Shaping a minibinder against a PfpI family protease

The starting design is an 83-residue minibinder that lays two helices, and the loop between them, against an intracellular protease of the PfpI family from Alcaligenaceae. All structures and binding effects here are computed rather than measured, and may be mistaken.

Target sequence: MLYYSFTYNEEEMMNQSSKKVEVLLLPGFQELEFWYPVLRLREAGVGVSVVGRDDTQTVFSRLGYPVVAEQAGDGGAGDLLIVPGVVGEPDADTRERALSSIRAAHARGALIAASGSSVALLAEAGMDTAKTITAASVDDMPAFMQTVLARTC

Starting binder: QNPELELIRREFEDFRAFIRYFEKEDGPSPENRKQRKNIAEMMYNKLKKQIEEAMKDDPEITDDLREILKEATEIYDEFMKRQ

Modelled complex:
């Protein structure tokens, strides 16, 4: 009886982890700032979607690695939005996409996690610092994701 | 200073960093392990293809390219054995 009750509660807790994360796919993305979060979240069993403007077109990293978004969307549908940095200076359209996504997620009460060049967009979007998680660079990805996982598991 | 060699060095460093982040993780799900393998393979194949094309076009950097390819291949093979 005790064993059955314990096992059932563990499965119910795991099945009731309803947090959903979106990772924004931006042209020129930093490869590890994009891939590390996706892989780490899936390892933890957290629902994650790669979201772009279009789920039929290839988006390239700064170094030319191809990715197609899993869903088309503005990034405002999850409980947490991850905004990877873009290597170098993002063009105006890429900046506006990121800002629009941050604002949409914020308006719904989601947490925002941004890294690299995207960190500066949080202030520009007027984000509540209690709703943000940040990493300055790729080197901070392990600590950044420990924080994200603490807020989603 | 050769722009193509510099690009290939950046791609190699990016590949090496990816492997480093995941080389010591224990017990990923089969699906997560498949995703790692797919990304590592894509990065390695892109790097290898660019090196091989550069070796045809720029003999000045062939020794450097050969060394990068050797190191990348060793890293890739070890990672894929562990998966």
């Amino acid at each position: 009886m005790l064993y059955y009750s314990f096992t059932y509660n563990e499965e119910e807790m795991m099945n009731q982890s309803s947090k959903k994360v979106e990772v924004l796919l931006l042209p020129g993305f930093q490869e590890l700032e994009f891939w590390y979060p996706v892989l780490r979240l899936r390892e933890a069993g957290v629902g994650v979607s790669v979201v772009g403007r279009d789920d039929t077109q290839t988006v390239f990293s700064r170094l030319g690695y191809p990715v197609v978004a899993e869903q088309a969307g503005d990034g405002g549908a999850g409980d947490l939005l991850i905004v990877p940095g873009v290597v170098g200076e993002p063009d105006a359209d890429t900046r506006e996409r990121a800002l629009s996504s941050i604002r949409a997620a914020h308006a719904r009460g989601a947490l925002i996690a941004a890294s690299g060049s995207s960190v500066a967009l949080l202030a520009e979007a007027g984000m509540d610092t209690a709703k943000t998680i940040t990493a300055a660079s790729v080197d901070d990805m392990p600590a950044f994701m420990q924080t994200v996982l603490a807020r989603t598991c | 200073q050769n722009p193509e060699l510099e690009l290939i060095r950046r791609e190699f460093e990016d590949f090496r960093a990816f492997i480093r982040y995941f080389e010591k993780e224990d017990g990923p799900s089969p699906e997560n392990r498949k995703q790692r393998k797919n990304i590592a393979e894509m990065m390695y194949n892109k790097l290898k293809k660019q090196i091989e094309e550069a070796m045809k076009d720029d003999p000045e950097i062939t020794d450097d390219l050969r060394e990068i390819l050797k190191e990348a291949t060793e890293i890739y093979d070890e990672f894929m054995k562990r998966q």

On the binder's first helix, Phe18, Tyr21 and Phe22 cover a hydrophobic patch around the target's Leu32, Tyr36 and Leu39. On its second, Ile39, Met42 and Met43 gather around target Trp35, while Lys46 reaches target Leu63, Gly64 and Tyr65. Each candidate is made from, and compared with, the best design so far, called the template.

What does A17I+F22Y do to the binder's affinity for the target? It lowers predicted affinity sharply. In the template, binder Ala17 grazes target Leu32, and Phe22 rests on target Tyr36 and Leu39. The candidate cannot be placed reliably on the target. Added bulk may crowd this patch, but neither mutation can be singled out.

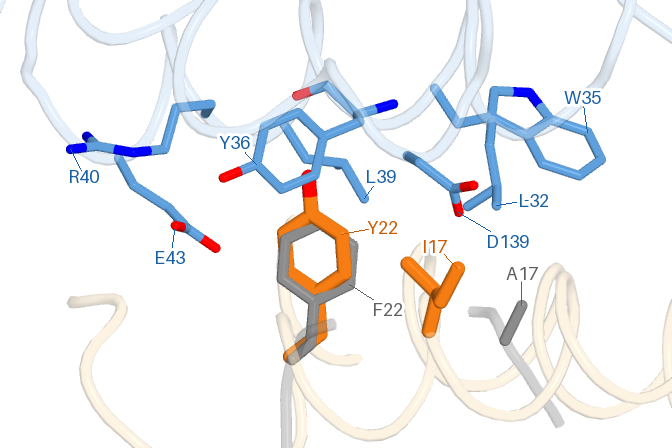
A17I+F22Y with old side chains in gray, new ones in orange and target residues, including Leu32, Tyr36 and Leu39, in blue. These views use one predicted model apiece and draw its polar contacts as dashes; only those that persist from model to model count as bonds in the text.

Is Q35F a neutral change as far as binding goes? No, it is predicted to be detrimental. Binder Gln35, on the second helix, lies against target Leu39, and with phenylalanine there no dependable pose emerges. A rigid ring may fit poorly where a flexible, polar amide sits.

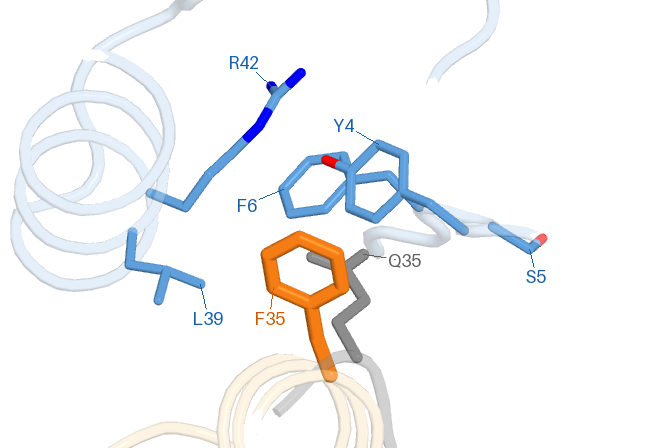
Q35F with target Phe6, Leu39 and Arg42.

How would binding shift if the binder took on N32V? It is not expected to shift. Binder Asn32, on the second helix, touches target Glu43. Valine keeps that contact and also reaches target Arg42, to no evident benefit, so the template stays.

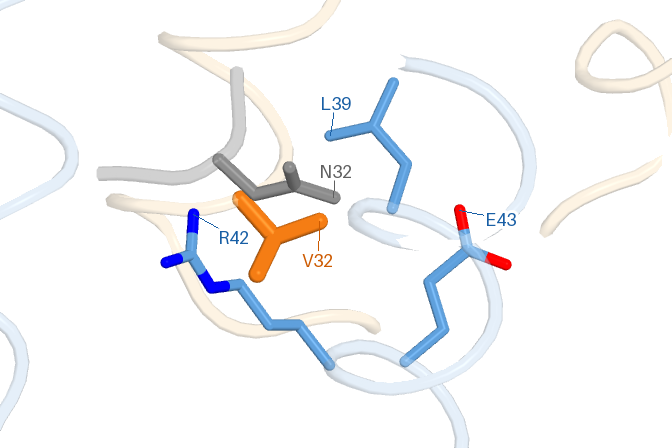
N32V beside target Leu39, Arg42 and Glu43.

Is the E25K+Q35W candidate worse at binding than the template? Yes, far worse in the prediction. Binder Glu25, in the loop, forms a salt bridge with target Arg40, though it also lies near the like-charged target Glu43. Binder Gln35 rests on target Leu39. The candidate has no trustworthy pose, which could reflect the reversed charge, the large ring or both.

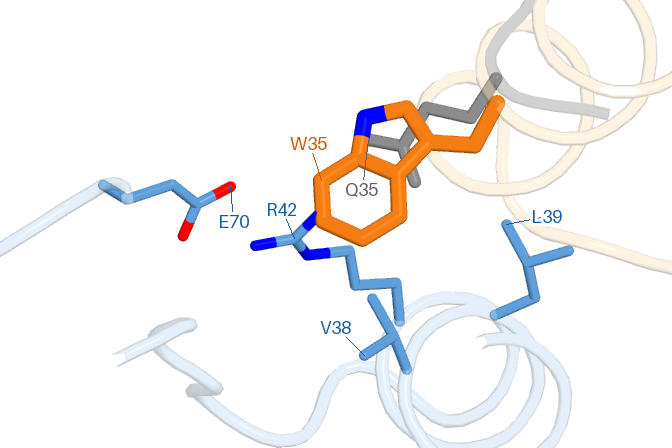
Q35W, laid onto the earlier design's pose, with target Val38, Leu39 and Arg42.

Is binding impaired by P28I? Not at all; predicted binding is enhanced. Binder Pro28, in the loop, has no lasting contact with the target, whereas isoleucine settles against target Glu43. It plausibly covers the glutamate's carbon stem, since even charged residues offer nonpolar surface. This candidate becomes the template.

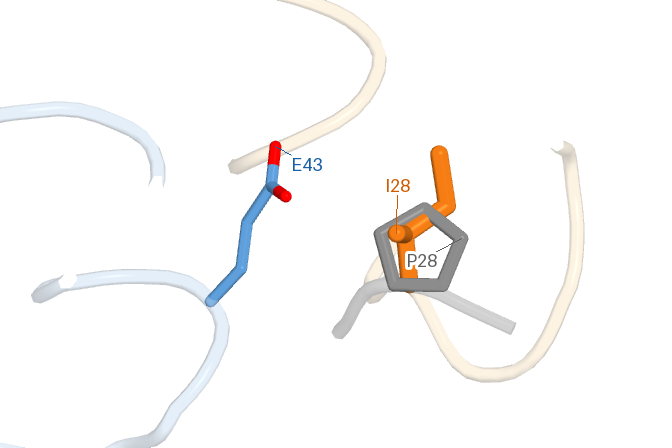
P28I next to target Glu43.

Were the binder to carry R36A, how would it fare relative to the template? It is expected to bind less well. Binder Arg36, on the second helix, forms a salt bridge with target Glu43, while alanine only brushes target Leu39. Binder Ser29 and Asn32 gain hydrogen bonds to that glutamate, but these apparently do not replace the charge pair.

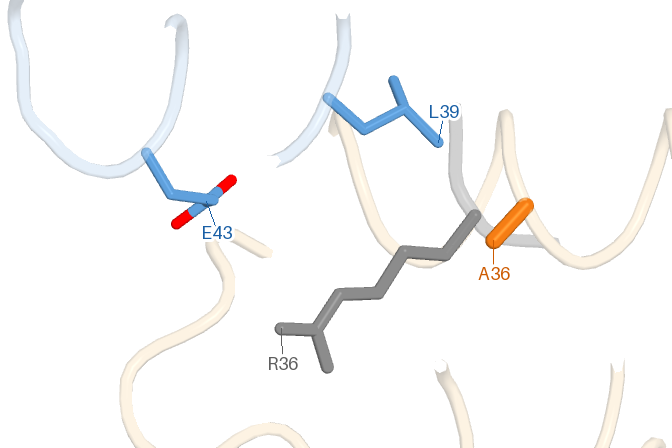
R36A with target Leu39 and Glu43.

What does F18Y+N32D do to affinity? It lowers computed affinity greatly. Binder Phe18 spans target Leu32 and Leu39, but tyrosine keeps only Leu32. Binder Asp32 scarcely reaches target Glu43, and binder Ile28 loses its hold there. A hydroxyl among leucines and an acid beside a glutamate are both plausible causes.

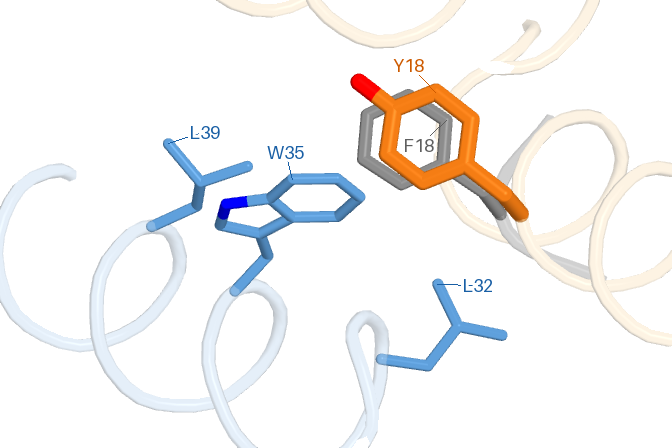
F18Y among target Leu32, Trp35 and Leu39.

Is E11N neutral for binding? Yes, it is modelled as neutral. Binder Glu11, on the first helix, pairs with target Arg62 and leans on target Leu63. Asparagine retains only the leucine contact, which suggests that the salt bridge is dispensable. The template keeps Glu11.

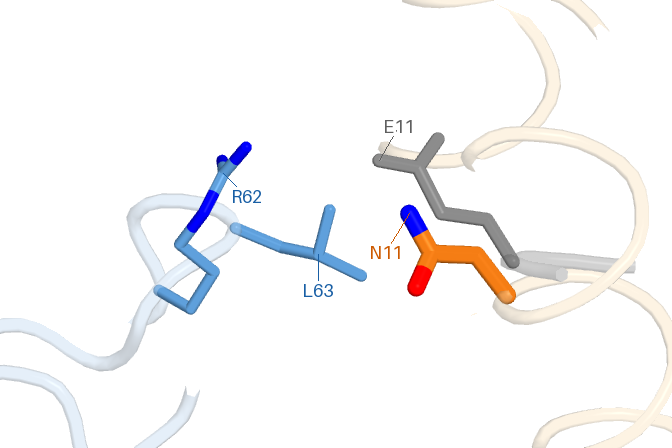
E11N near target Arg62 and Leu63.

How would binding shift with M42I? It is predicted to weaken. Binder residue 42 lies against target Tyr65 as either methionine or isoleucine, so the contacts do not explain the loss. Branching close to the backbone may suit this helical site poorly.

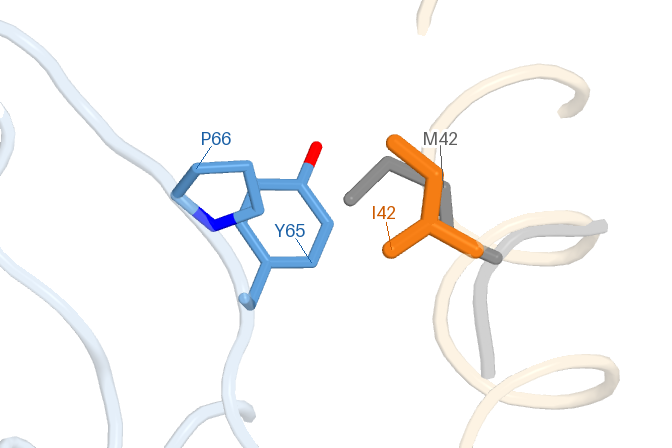
M42I beside target Tyr65 and Pro66.

Is the E11Q candidate worse at binding than the template? No, it is predicted to be better. Like asparagine, glutamine at binder position 11 gives up the salt bridge to target Arg62 and stays on target Leu63. The contacts do not show why only glutamine helps, though its greater length or preference for helices might. E11Q is carried forward.

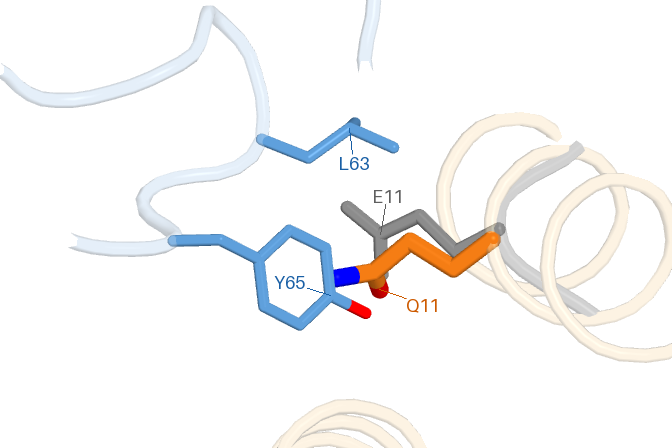
E11Q, with the old binder laid onto the new pose, near target Leu63 and Tyr65.

Is binding impaired by I28N? Yes, predicted binding is severely impaired. Binder Ile28 rests on target Glu43, but asparagine, like the original proline, finds no lasting partner. This supports the idea that a nonpolar side chain here holds the loop against the target.

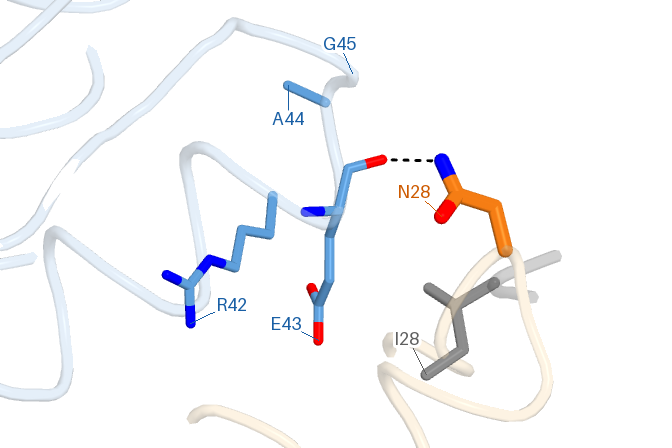
I28N with target Arg42, Glu43, Ala44 and Gly45.

Were the binder to carry D14E, how would it fare? It is expected to bind on par with the template. Binder Asp14, on the first helix, sits near the negative target Glu31. The longer glutamate hydrogen-bonds to target Gln30 and the Leu32 backbone, and touches target Glu31, Leu32 and Leu63. The like charges remain close, perhaps offsetting these gains, and the template is unchanged.

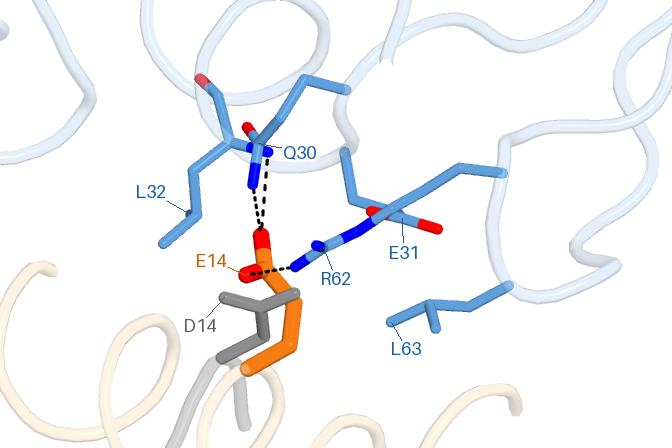
D14E with target Gln30, Glu31, Leu32, Arg62 and Leu63.

What does D14E+M42H do to affinity? It raises predicted affinity. Binder Glu14 again bonds to target Gln30 while staying near Glu31. Where binder Met42 lies on target Trp35, Tyr65 and Pro66, histidine lies along Leu63, Gly64 and Tyr65 and hydrogen-bonds to the backbone of Leu63 and Tyr65. The binder also moves, so that its Gln35, Ile39 and Met43 gain target Trp35, Tyr65 and Glu31 respectively, while its Gln11, Phe18 and Asn32 leave target Leu63, Leu39 and Glu43. Since D14E alone is neutral, histidine appears to make the difference, by itself or together with the glutamate. Both mutations enter the template.

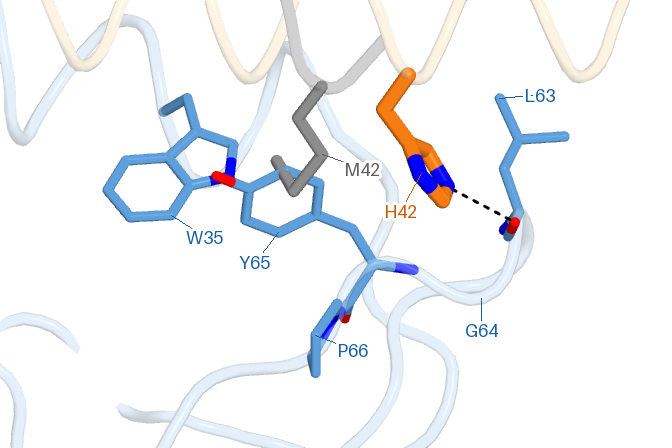
M42H with target Trp35, Leu63, Gly64, Tyr65 and Pro66.

Is E14T a neutral change for binding? No, it is predicted to be highly detrimental. Threonine at binder position 14 touches target Leu63 but gives up the hydrogen bond to target Gln30. Binder His42 loses its grip on Leu63, and binder Gln35 leaves target Trp35. Binder Gln11 and Phe18 regain their earlier contacts, and Tyr21 adds a backbone hydrogen bond to target Arg40, without making up the loss. The glutamate's reach may sustain the pose that suits histidine.

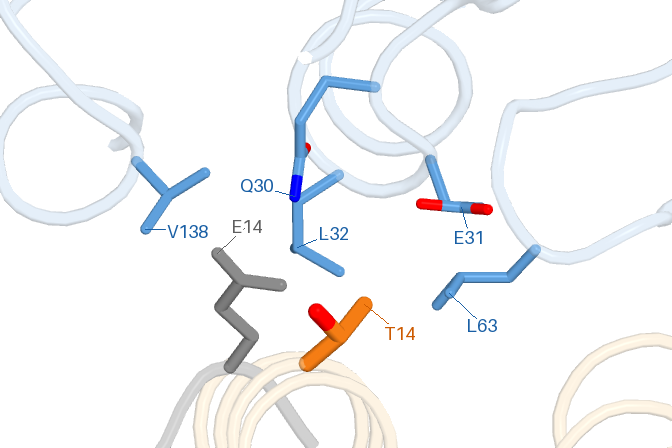
E14T near target Gln30, Glu31, Leu32 and Leu63.

How would binding shift if the binder took on H42F? Modelled binding stays about the same. Phenylalanine still lies along target Leu63, Gly64 and Tyr65, though the backbone hydrogen bonds vanish and binder Met43 leaves target Glu31. A flat ring may matter more here than those bonds. The template keeps His42.

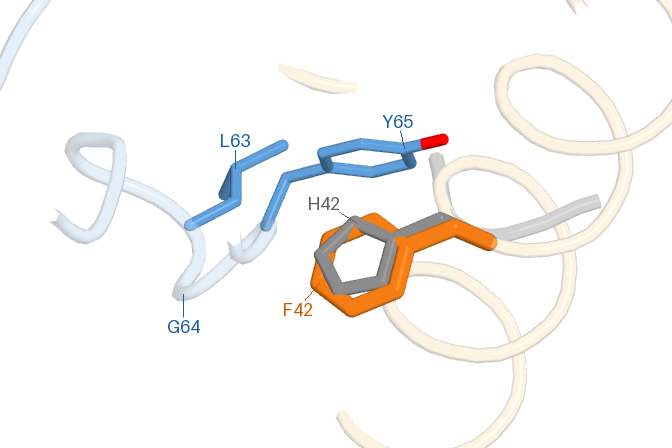
H42F beside target Leu63, Gly64 and Tyr65.

Is the Q35W+K46M candidate worse at binding than the template? Yes, it is computed to be worse. Both second-helix positions keep their target partners, Trp35 and Leu39 for position 35 and Leu63 for position 46. Binder Asn32 regains target Glu43, but binder His42 no longer rests on target Leu63 and Gly64. The bulky tryptophan may nudge the helix aside, though the loss of lysine could also contribute.

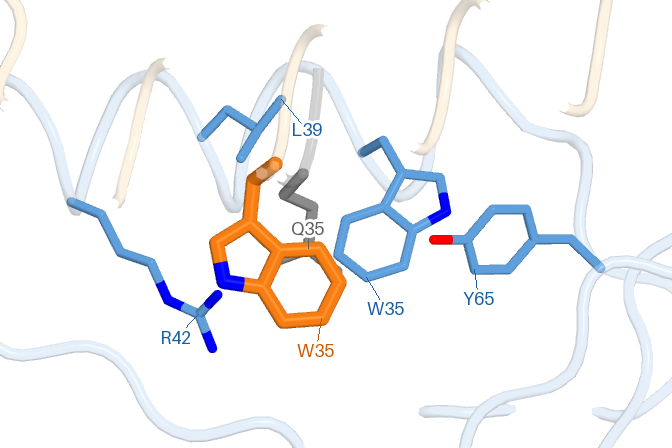
Q35W with target Trp35, Leu39, Arg42 and Tyr65.

Is binding impaired by I39V? No, it is predicted to improve. Binder residue 39, on the second helix, touches target Trp35 and Tyr65 before and after, so the contacts leave the gain unexplained. Being one carbon smaller, valine may fit more comfortably against the two rings. This candidate becomes the template.

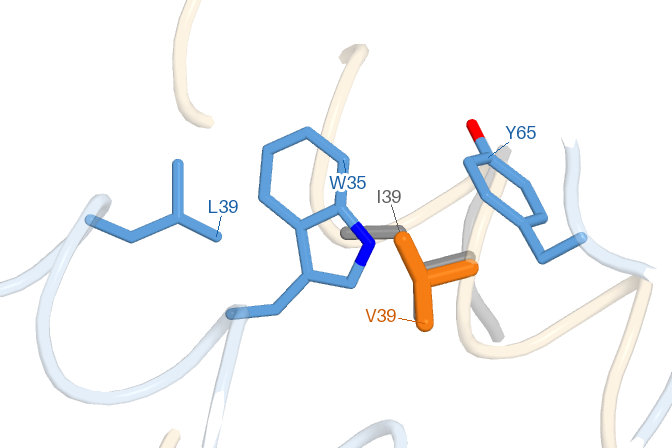
I39V among target Trp35, Leu39 and Tyr65.

The best design overall carries E11Q+D14E+P28I+I39V+M42H. It is predicted to bind far better than the starting design, and its interface is modelled with confidence.

Final binder: QNPELELIRRQFEEFRAFIRYFEKEDGISPENRKQRKNVAEHMYNKLKKQIEEAMKDDPEITDDLREILKEATEIYDEFMKRQ

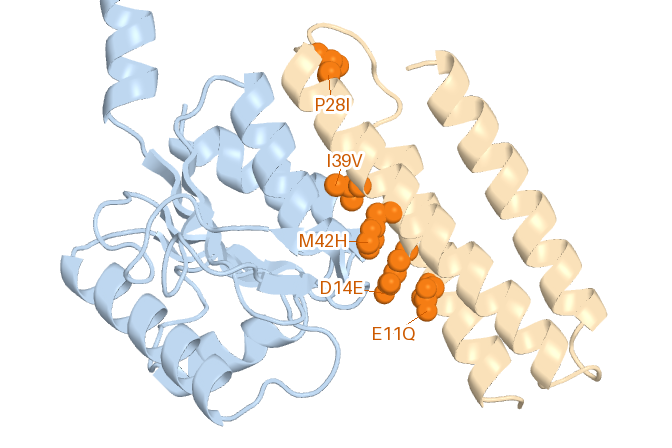
The final complex, with the target in pale blue, the binder in pale orange and the side chains that differ from the start as orange spheres.

Against this target, the predictions favor a first helix whose aromatic Phe18, Tyr21 and Phe22 cover target Leu32, Tyr36 and Leu39. Glutamine is preferred at binder position 11. With His42 present, position 14 does well with glutamate, which in the final design reaches target Gln30 and Arg62. Near target Glu43, the predictions favor a nonpolar isoleucine at binder position 28 and a positive arginine at 36. The second helix also does best with a flexible glutamine at 35, a compact valine at 39 against target Trp35 and Tyr65, and a flat ring at 42, either histidine or phenylalanine, along target Leu63 to Tyr65.

The predictions disfavor asparagine at binder position 28, threonine at 14, alanine at 36 and isoleucine at 42, and every candidate with a large ring at 35 fares worse. They also argue against A17I+F22Y, F18Y+N32D and E25K+Q35W, although the share of each mutation in those losses is unknown.